The target is a DUF2513 domain-containing protein from Pseudomonadota.

Target sequence: MRRDMDLLRLLLLKLEALHDEAHSIYVYEYEELLIDGYTQDQVAYHLDLAVEAGLIDTGGSGVMNGFMFRRLTWEGHDFVDAVRDDDIWKKTRQGANAAGGFSLELLKDLAKGFIRKKISEHTGVEI

Starting antibody Fv, with heavy chain (HC) and light chain (LC) each numbered sequentially: VH: EVQLVESGAEVKKPGSSVKVSCKASGGSLSRIKISWVRQAPGQGLEWMGRIIFSLGSTRYAQKFQGRVTITADESTSTAYMELSSLRSEDTAVYYCARVGTTNISRSLAYWGQGTTVTVSS VL: QSALTQPASVSGSLGQSVTISCTGTSSDPGWLDFLSWYQQHPGKAPNLMIYDTNRASGVSNRFSGSKSGNTASLTISGLQAEDEADYYCSSLTSDFIRVFGGGTKLTVL

This is the structural model for those sequences.
């Protein structure tokens, strides 16, 4: 199963939106986290990758038959904030495809670059 | 806070159906899951099924598969349980219960007052 | 699919401690990870007391939950007359089907 960065982005955004109480651990049924166009196996696989990459804090060692979630980590929020905007994500994805591959660090760097360019165009201040 | 209010008591004939309502208020509206649990006189608790409001997704205990239908109206935050082909053994108190939305997400944190259904000829 | 086994009744004197057991079959590993305890007084709806090994909000620290091997236990210390009730354990199967134990009637002597 290939890593799909579109799916990873959508899952992190969904978890952020569902997290309406601070410091709570919740065990999702995978059915609750499904994304249109993706199978449950793809969702489960990418949630595991997000935990492994340090983007999700599960609050424990996991459970059988569900996904344990406490919060997005600082790194998870940093990623989501960089790629939340659809236009930034589209450009970031296109740039990564042109480079011949995807990594979390590459996508973050590209997204931050497009954000800086957008700020410069709007304010006239180069950062 | 979270409240569950059920419809009133019902007296039914064998072979008919009953539909009990459960209106949820308070708490998170994005993650409402309602279970139905019954208790016959002098007996234990028996889980019948549950619904996830946002998905319309149901799961039923095997014993009730084919006779129970659980639905939800998300706009009114109301769950419904319909039990068909009623028999005298279906005489019970029917509770709705809500799964918790925090560290208690796998437990039935909030309970309705119960609806007494009596099946007699 | 596993059943949850509880004793039909237990008793204890005022001020003593009692333990109510809940045992699942070995055919459903991990059932203890989803276990909760409920108290029911006559004519009332059940109340959540313990989820996993944590007390629900407003529950006295006289109530504690534990698990070991294939058995979960509810311990009530400093028994009071108001503790006389029916107690149920409950868990989810791997298919998210909820199961209740048969219930335990606690009598306070």
């Amino acid at each position: 199963m290939r890593r799909d960065m579109d799916l990873l982005r959508l899952l992190l955004l969904k978890l952020e939106a569902l997290h309406d109480e601070a410091h709570s651990i919740y065990v999702y049924e995978y059915e609750e986290l499904l994304i249109d166009g993706y199978t449950q196996d793809q969702v489960a696989y990418h949630l595991d990758l997000a935990v492994e990459a340090g983007l999700i804090d599960t609050g424990g060692s996991g459970v059988m038959n569900g996904f344990m979630f406490r919060r997005l980590t600082w790194e998870g929020h940093d990623f989501v904030d960089a790629v939340r905007d659809d236009d930034i994500w589209k450009k970031t994805r296109q740039g990564a495809n042109a480079a011949g591959g995807f990594s979390l660090e590459l996508l973050k760097d590209l997204a931050k670059g497009f954000i800086r360019k957008k700020i410069s165009e709007h304010t006239g201040v180069e950062i | 806070e979270v409240q569950l209010v059920e419809s009133g008591a019902e007296v039914k004939k064998p072979g008919s159906s009953v539909k009990v309502s459960c209106k949820a208020s308070g708490g998170s509206l994005s993650r409402i899951k309602i279970s139905w649990v019954r208790q016959a006189p002098g007996q234990g608790l028996e889980w019948m099924g549950r619904i996830i409001f946002s998905l319309g997704s149901t799961r039923y205990a095997q014993k009730f598969q084919g006779r129970v239908t659980i639905t939800a109206d998300e706009s009114t935050s109301t769950a419904y349980m319909e039990l068909s082909s009623l028999r005298s053994e279906d005489t019970a108190v029917y509770y709705c219960a809500r799964v918790g939305t925090t560290n208690i997400s796998r437990s039935l944190a909030y309970w309705g007052q119960g609806t007494t259904v009596t099946v007699s000829s | 699919q596993s059943a949850l086994t509880q004793p039909a009744s237990v008793s204890g004197s005022l001020g003593q401690s009692v333990t109510i057991s809940c045992t699942g079959t070995s055919s459903d590993p991990g059932w203890l990870d989803f276990l909760s305890w409920y108290q029911q007084h006559p004519g009332k709806a059940p109340n959540l007391m313990i989820y996993d090994t944590n007390r629900a909000s407003g529950v006295s620290n006289r109530f504690s939950g534990s698990k070991s091997g294939n058995t979960a236990s509810l311990t009530i210390s400093g028994l009071q007359a108001e503790d006389e009730a029916d107690y149920y354990c409950s868990s989810l199967t791997s298919d998210f089907i909820r199961v209740f134990g048969g219930g335990t009637k606690l009598t306070v002597l």

All structures and binding outcomes here are computed predictions rather than measurements.

## Step 1: HC L55I

Judge the HC L55I variant: does binding to the target drop?

Prediction: No, it climbs.

In CDR-H2, HC Leu55 rests against target Glu31. Isoleucine keeps that contact and also reaches Glu32, so its branching may fit this surface better. Elsewhere, the CDR-H1 backbone gains hydrogen bonds to target Asp20 and Glu21. This variant becomes the template, the best design so far and the base for further mutations.

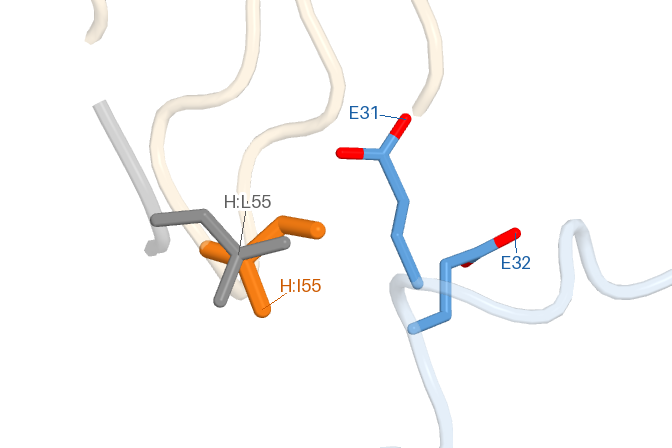
HC L55I beside target Glu31 and Glu32, with the old side chain gray, the new one orange and target residues blue. Each close-up shows one of several predicted models, with close polar atoms joined by dashes; a bond that most other predictions lack is treated as absent in the text.

## Step 2: HC R31L

Does the antibody bind the target better with HC R31L?

Prediction: No, worse.

In CDR-H1, HC Arg31 lies against target Leu18, His19, Tyr26 and Tyr28, hydrogen bonding to the last. Leucine keeps only the packing against the tyrosines, and backbone bonds to target Asp20 and Ile25 disappear elsewhere. The site appears to need a long side chain with a polar tip.

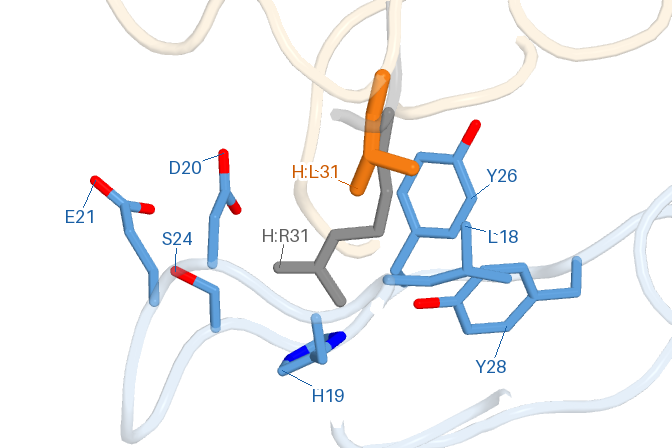
HC R31L with target Leu18, His19, Tyr26 and Tyr28.

## Step 3: HC K33A

Would HC K33A be a gain or a loss for binding?

Prediction: Neither one.

HC Lys33 in CDR-H1 forms salt bridges with target Glu29 and Glu32, bonds to the Val27 backbone and leans on Tyr26. Alanine only grazes Tyr26. A new salt bridge from HC Arg59 to target Glu29 may help compensate. The template keeps its lysine.

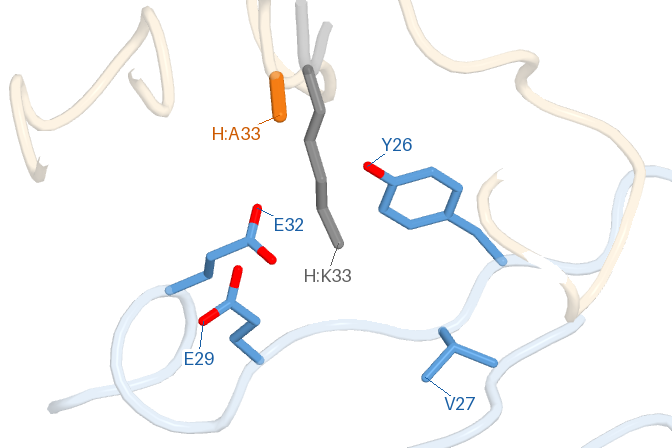
HC K33A with target Tyr26, Val27, Glu29 and Glu32.

## Step 4: HC G100I

In which direction does HC G100I push binding?

Prediction: Downward.

Neither residue makes a lasting target contact from this CDR-H3 position, so direct contacts do not explain the drop. The loop may rely on glycine's small size or backbone freedom.

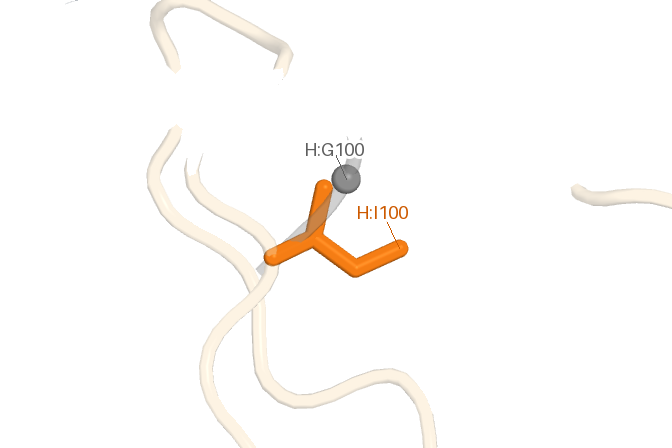
HC G100I, with no target residue close enough to draw.

## Step 5: HC S28H

Is the interaction likely to be reinforced by HC S28H?

Prediction: No, likely undermined.

HC Ser28 in CDR-H1 hydrogen bonds to target Asp20 and, through its backbone, to Glu21. Histidine holds Asp20 but lets go of Glu21, while neighboring HC residues lose bonds to target Leu18 and Asp20. The ring may be too bulky for the loop to sit closely.

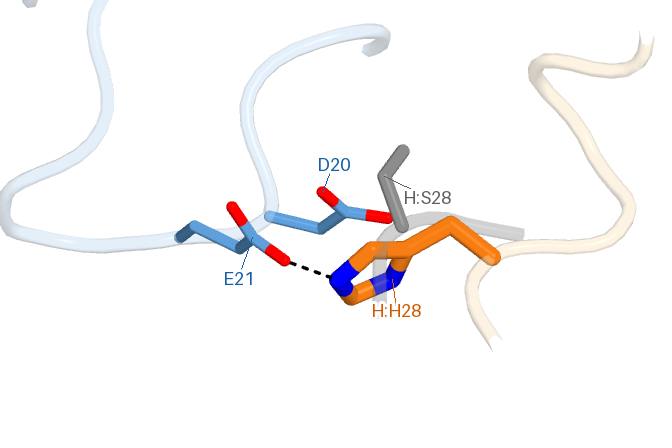
HC S28H with target Asp20 and Glu21.

## Step 6: HC T102Q

Judge the HC T102Q variant: does binding drop?

Prediction: Yes, it drops.

HC Thr102 in CDR-H3 pairs backbone to backbone with Ile25, on a target strand. Glutamine loses that bond and touches target Ser24 instead. Threonine's beta-branched side chain favors an extended backbone, which may support the pairing.

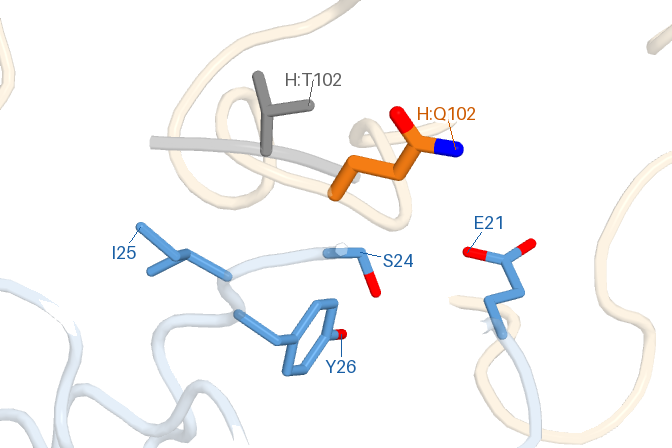
HC T102Q with target Glu21, Ser24, Ile25 and Tyr26.

## Step 7: HC S28D

Does the antibody bind better with HC S28D?

Prediction: No, worse.

Aspartate gives up serine's hold on target Asp20 and Glu21 and finds no stable partner. Repulsion from those acidic residues is a plausible cause. New hydrogen bonds elsewhere, to target His19 and Asn65, apparently fall short of compensating.

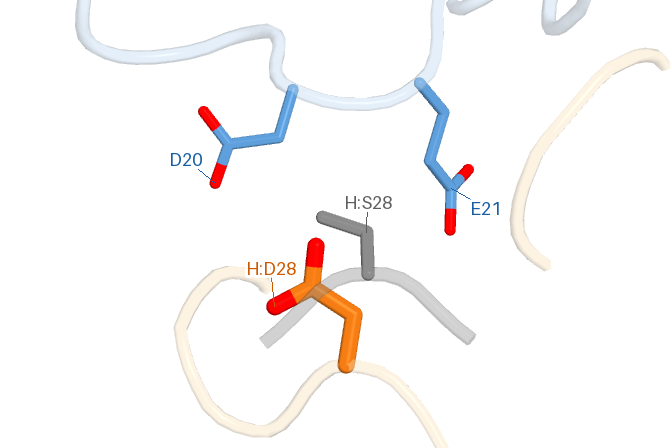
HC S28D with target Asp20 and Glu21.

## Step 8: HC R31K

Would HC R31K be a gain or a loss for binding?

Prediction: Neither one.

Lysine preserves arginine's hydrogen bond to target Tyr28 and its packing against Leu18 and Tyr26. It adds a salt bridge to Asp20, although some other CDR-H1 bonds lapse. Set beside leucine, this suggests that reach and a positive, hydrogen-bonding tip are what count. The template retains arginine.

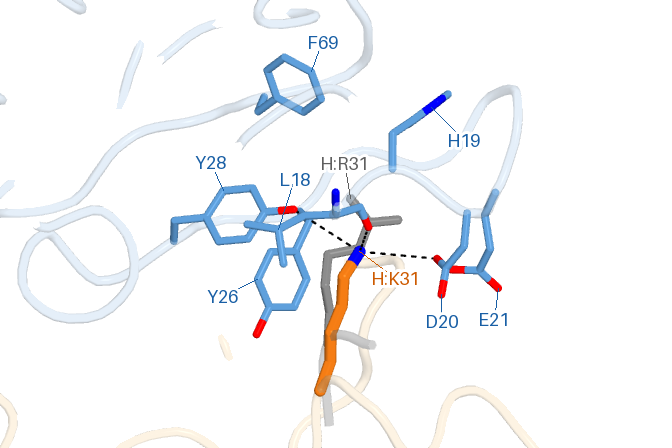
HC R31K with target Leu18, Asp20, Tyr26 and Tyr28.

## Step 9: HC T102R

In which direction does HC T102R push binding?

Prediction: Downward.

Arginine gains a salt bridge to target Glu21 but, like glutamine, loses the backbone bond to Ile25. Both results suggest that pairing with the strand is worth more here than a new side-chain contact.

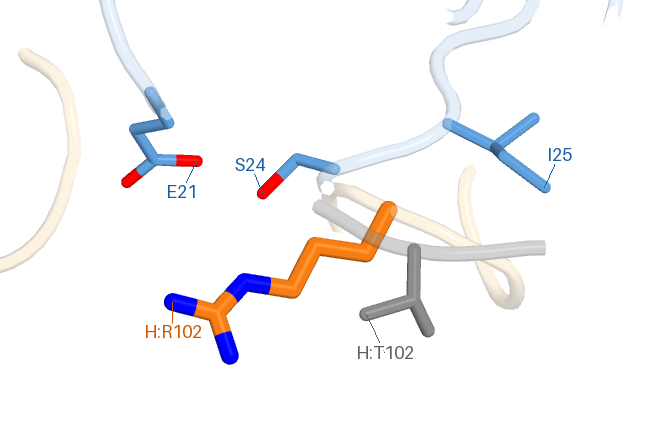
HC T102R with target Glu21, Ser24 and Ile25.

## Step 10: HC I104P

Is the interaction likely to be reinforced by HC I104P?

Prediction: Yes, likely reinforced.

HC Ile104 in CDR-H3 has no consistent target partner, whereas proline settles against the nonpolar side chain of target Met68. Its ring also restricts the backbone and may steady the loop. Elsewhere, HC Arg31 gains a hydrogen bond to target Ser24. The template now carries HC L55I+I104P.

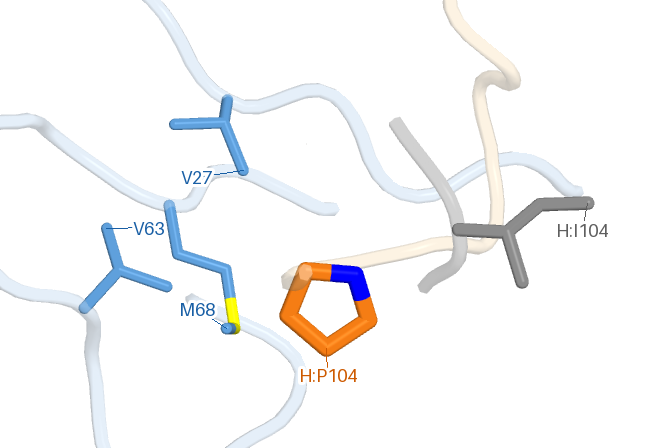
HC I104P with target Val27, Val63 and Met68, the old binder laid onto the new pose.

## Step 11: HC T101L

Judge the HC T101L variant: does binding drop?

Prediction: Yes, it drops.

HC Thr101 in CDR-H3 shares a backbone hydrogen bond with target Ile25. Leucine keeps it and adds contacts with Ser24 and Tyr26, but HC Arg31 loses its bond to target Ser24. Leucine may crowd out that polar interaction, though the contacts offer no clear explanation.

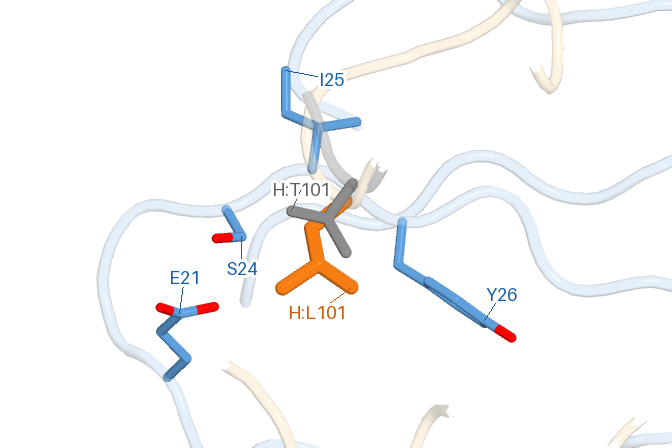
HC T101L with target Glu21, Ser24, Ile25 and Tyr26.

## Step 12: HC S28Y

Does the antibody bind better with HC S28Y?

Prediction: No, worse.

Tyrosine lies against target Asp20 and Glu21 but lacks serine's hydrogen bond to Asp20. As with histidine and aspartate, HC Leu29 and Ser30 lose bonds too, suggesting that a small, neutral residue helps seat this whole stretch.

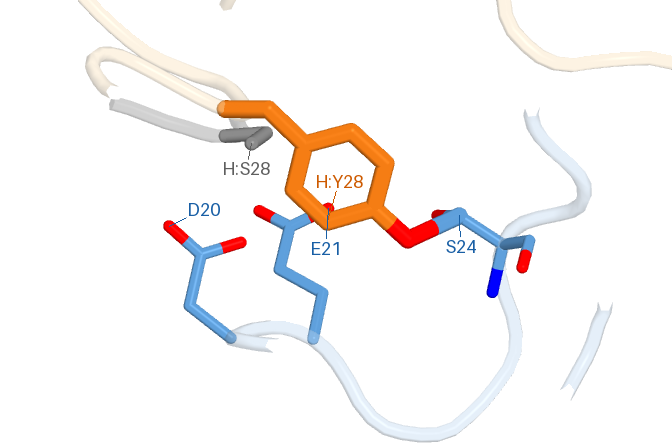
HC S28Y with target Asp20 and Glu21.

## Step 13: HC T101R

Would HC T101R be a gain or a loss for binding?

Prediction: A loss.

Arginine forms a salt bridge with target Glu21 and touches Tyr26, but its backbone pairs with Val27 in place of Ile25. CDR-H1 also loses bonds to target Leu18 and Asp20. As with leucine, a larger side chain seems to gain contacts at the neighboring loop's expense.

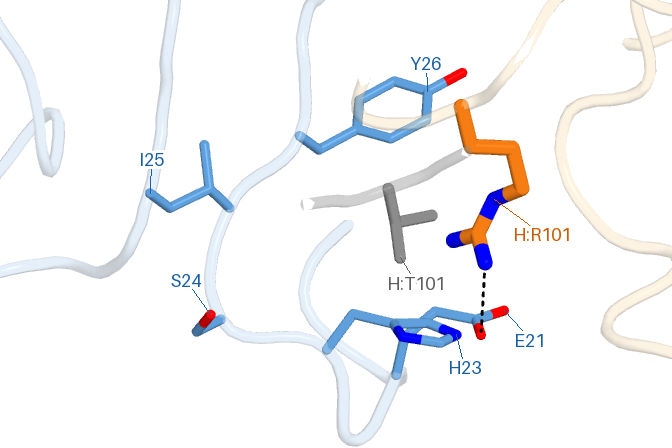
HC T101R with target Glu21, Ile25 and Tyr26.

## Step 14: HC I32F

In which direction does HC I32F push binding?

Prediction: Downward.

HC Ile32 only brushes target Tyr26, and phenylalanine makes no lasting contact. HC Arg50 gains a salt bridge to target Glu29, but HC Leu29 and Ser30 lose bonds to target Asp20. The effect is probably indirect, with the larger ring reshaping CDR-H1.

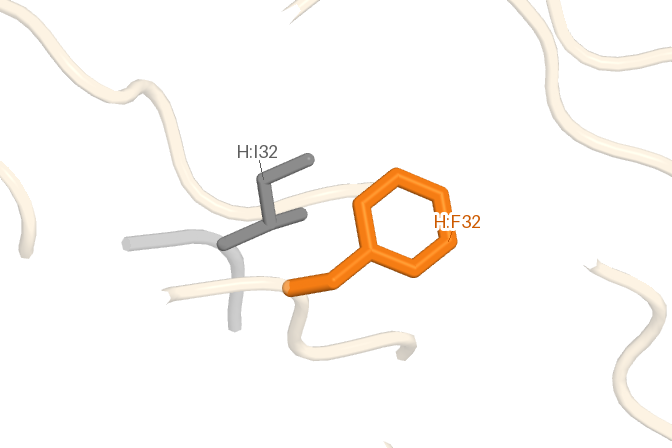
HC I32F, with no target residue close enough to draw.

## Step 15: LC D28N

Is the interaction likely to be reinforced by LC D28N?

Prediction: No, likely left as is.

Neither aspartate nor asparagine engages the target from this CDR-L1 position, so removing the charge seems to matter little. The template is unchanged.

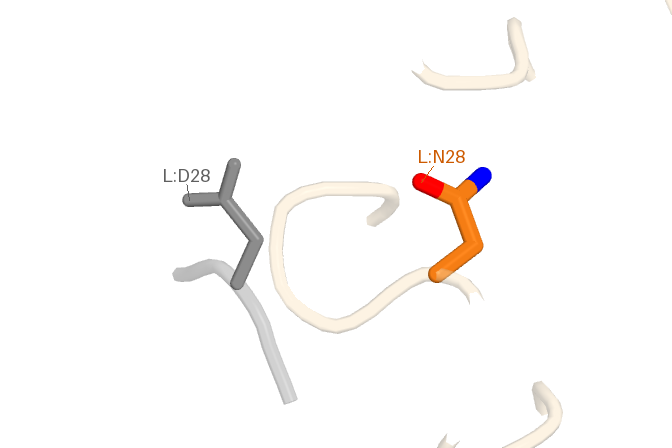
LC D28N, the old binder laid onto the new pose, with no target residue close enough to draw.

## Step 16: HC L29S

Judge the HC L29S variant: does binding drop?

Prediction: No, it climbs.

HC Leu29 in CDR-H1 bonds to target Asp20 only through its backbone. Serine keeps that bond and adds another from its hydroxyl, a good partner for a carboxylate. HC Arg31 also gains a salt bridge to target Glu21, and both changes may contribute. The mutation joins the template.

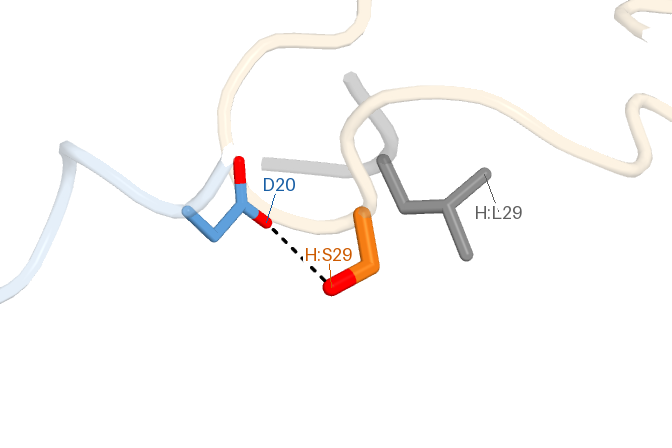
HC L29S with target Asp20.

## Step 17: HC S30K

Does the antibody bind better with HC S30K?

Prediction: No, about the same.

HC Ser30 in CDR-H1 hydrogen bonds to target Asp20 and the Leu18 backbone. Lysine still touches both and keeps the backbone bond to Asp20, but trades the other bonds for one to the backbone of target Ala17. The exchange appears even, and the template keeps serine.

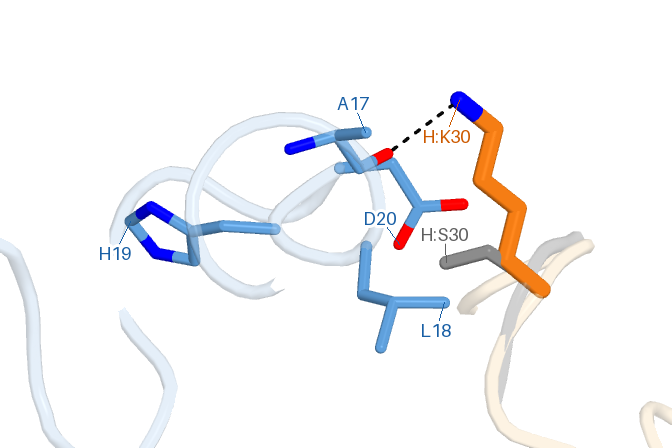
HC S30K with target Ala17, Leu18, His19 and Asp20.

## The resulting design

The best design overall is HC L55I+I104P+L29S. It is predicted to bind far better than the start, with a confidently modelled interface.

Final sequence: VH: EVQLVESGAEVKKPGSSVKVSCKASGGSSSRIKISWVRQAPGQGLEWMGRIIFSIGSTRYAQKFQGRVTITADESTSTAYMELSSLRSEDTAVYYCARVGTTNPSRSLAYWGQGTTVTVSS VL: QSALTQPASVSGSLGQSVTISCTGTSSDPGWLDFLSWYQQHPGKAPNLMIYDTNRASGVSNRFSGSKSGNTASLTISGLQAEDEADYYCSSLTSDFIRVFGGGTKLTVL

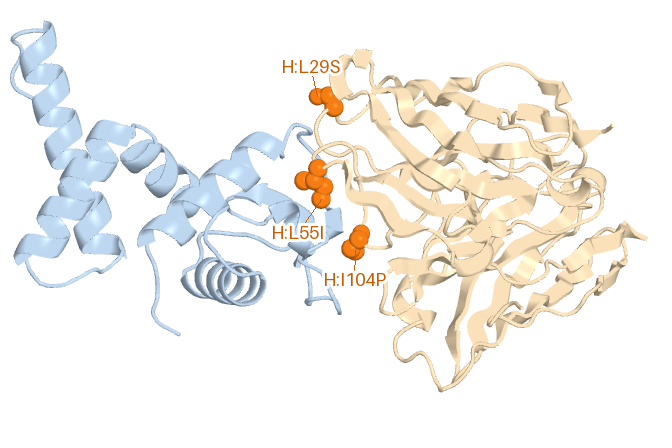
The whole final complex, target pale blue and binder pale orange, with the side chains of HC L55I+I104P+L29S as orange spheres.

## What this target wants

The predictions favor hydrogen-bond donors around the target's acidic Asp20 and Glu21 loop. Serine suits HC positions 28 to 30, with lysine tolerated at 30. HC position 31 does best with arginine or lysine, which pack against target Tyr26 and bond to target Tyr28.

Near target Ile25, they favor threonine at HC 101 and 102 and glycine at HC 100, with proline at HC 104 against target Met68. HC Arg106 and LC Phe96 extend the interface to target Val27 and Asn65, respectively. Target Glu29, Glu31 and Glu32 are met by positive charge from HC Arg50, Arg59 and the replaceable Lys33, and by packing from HC Ile55.

The predictions argue against bulk or negative charge at HC 28, leucine at HC 31, and larger side chains at HC 32 and 100 to 102. On this target, a new contact, even a salt bridge, may not pay for the hydrogen bonds it displaces.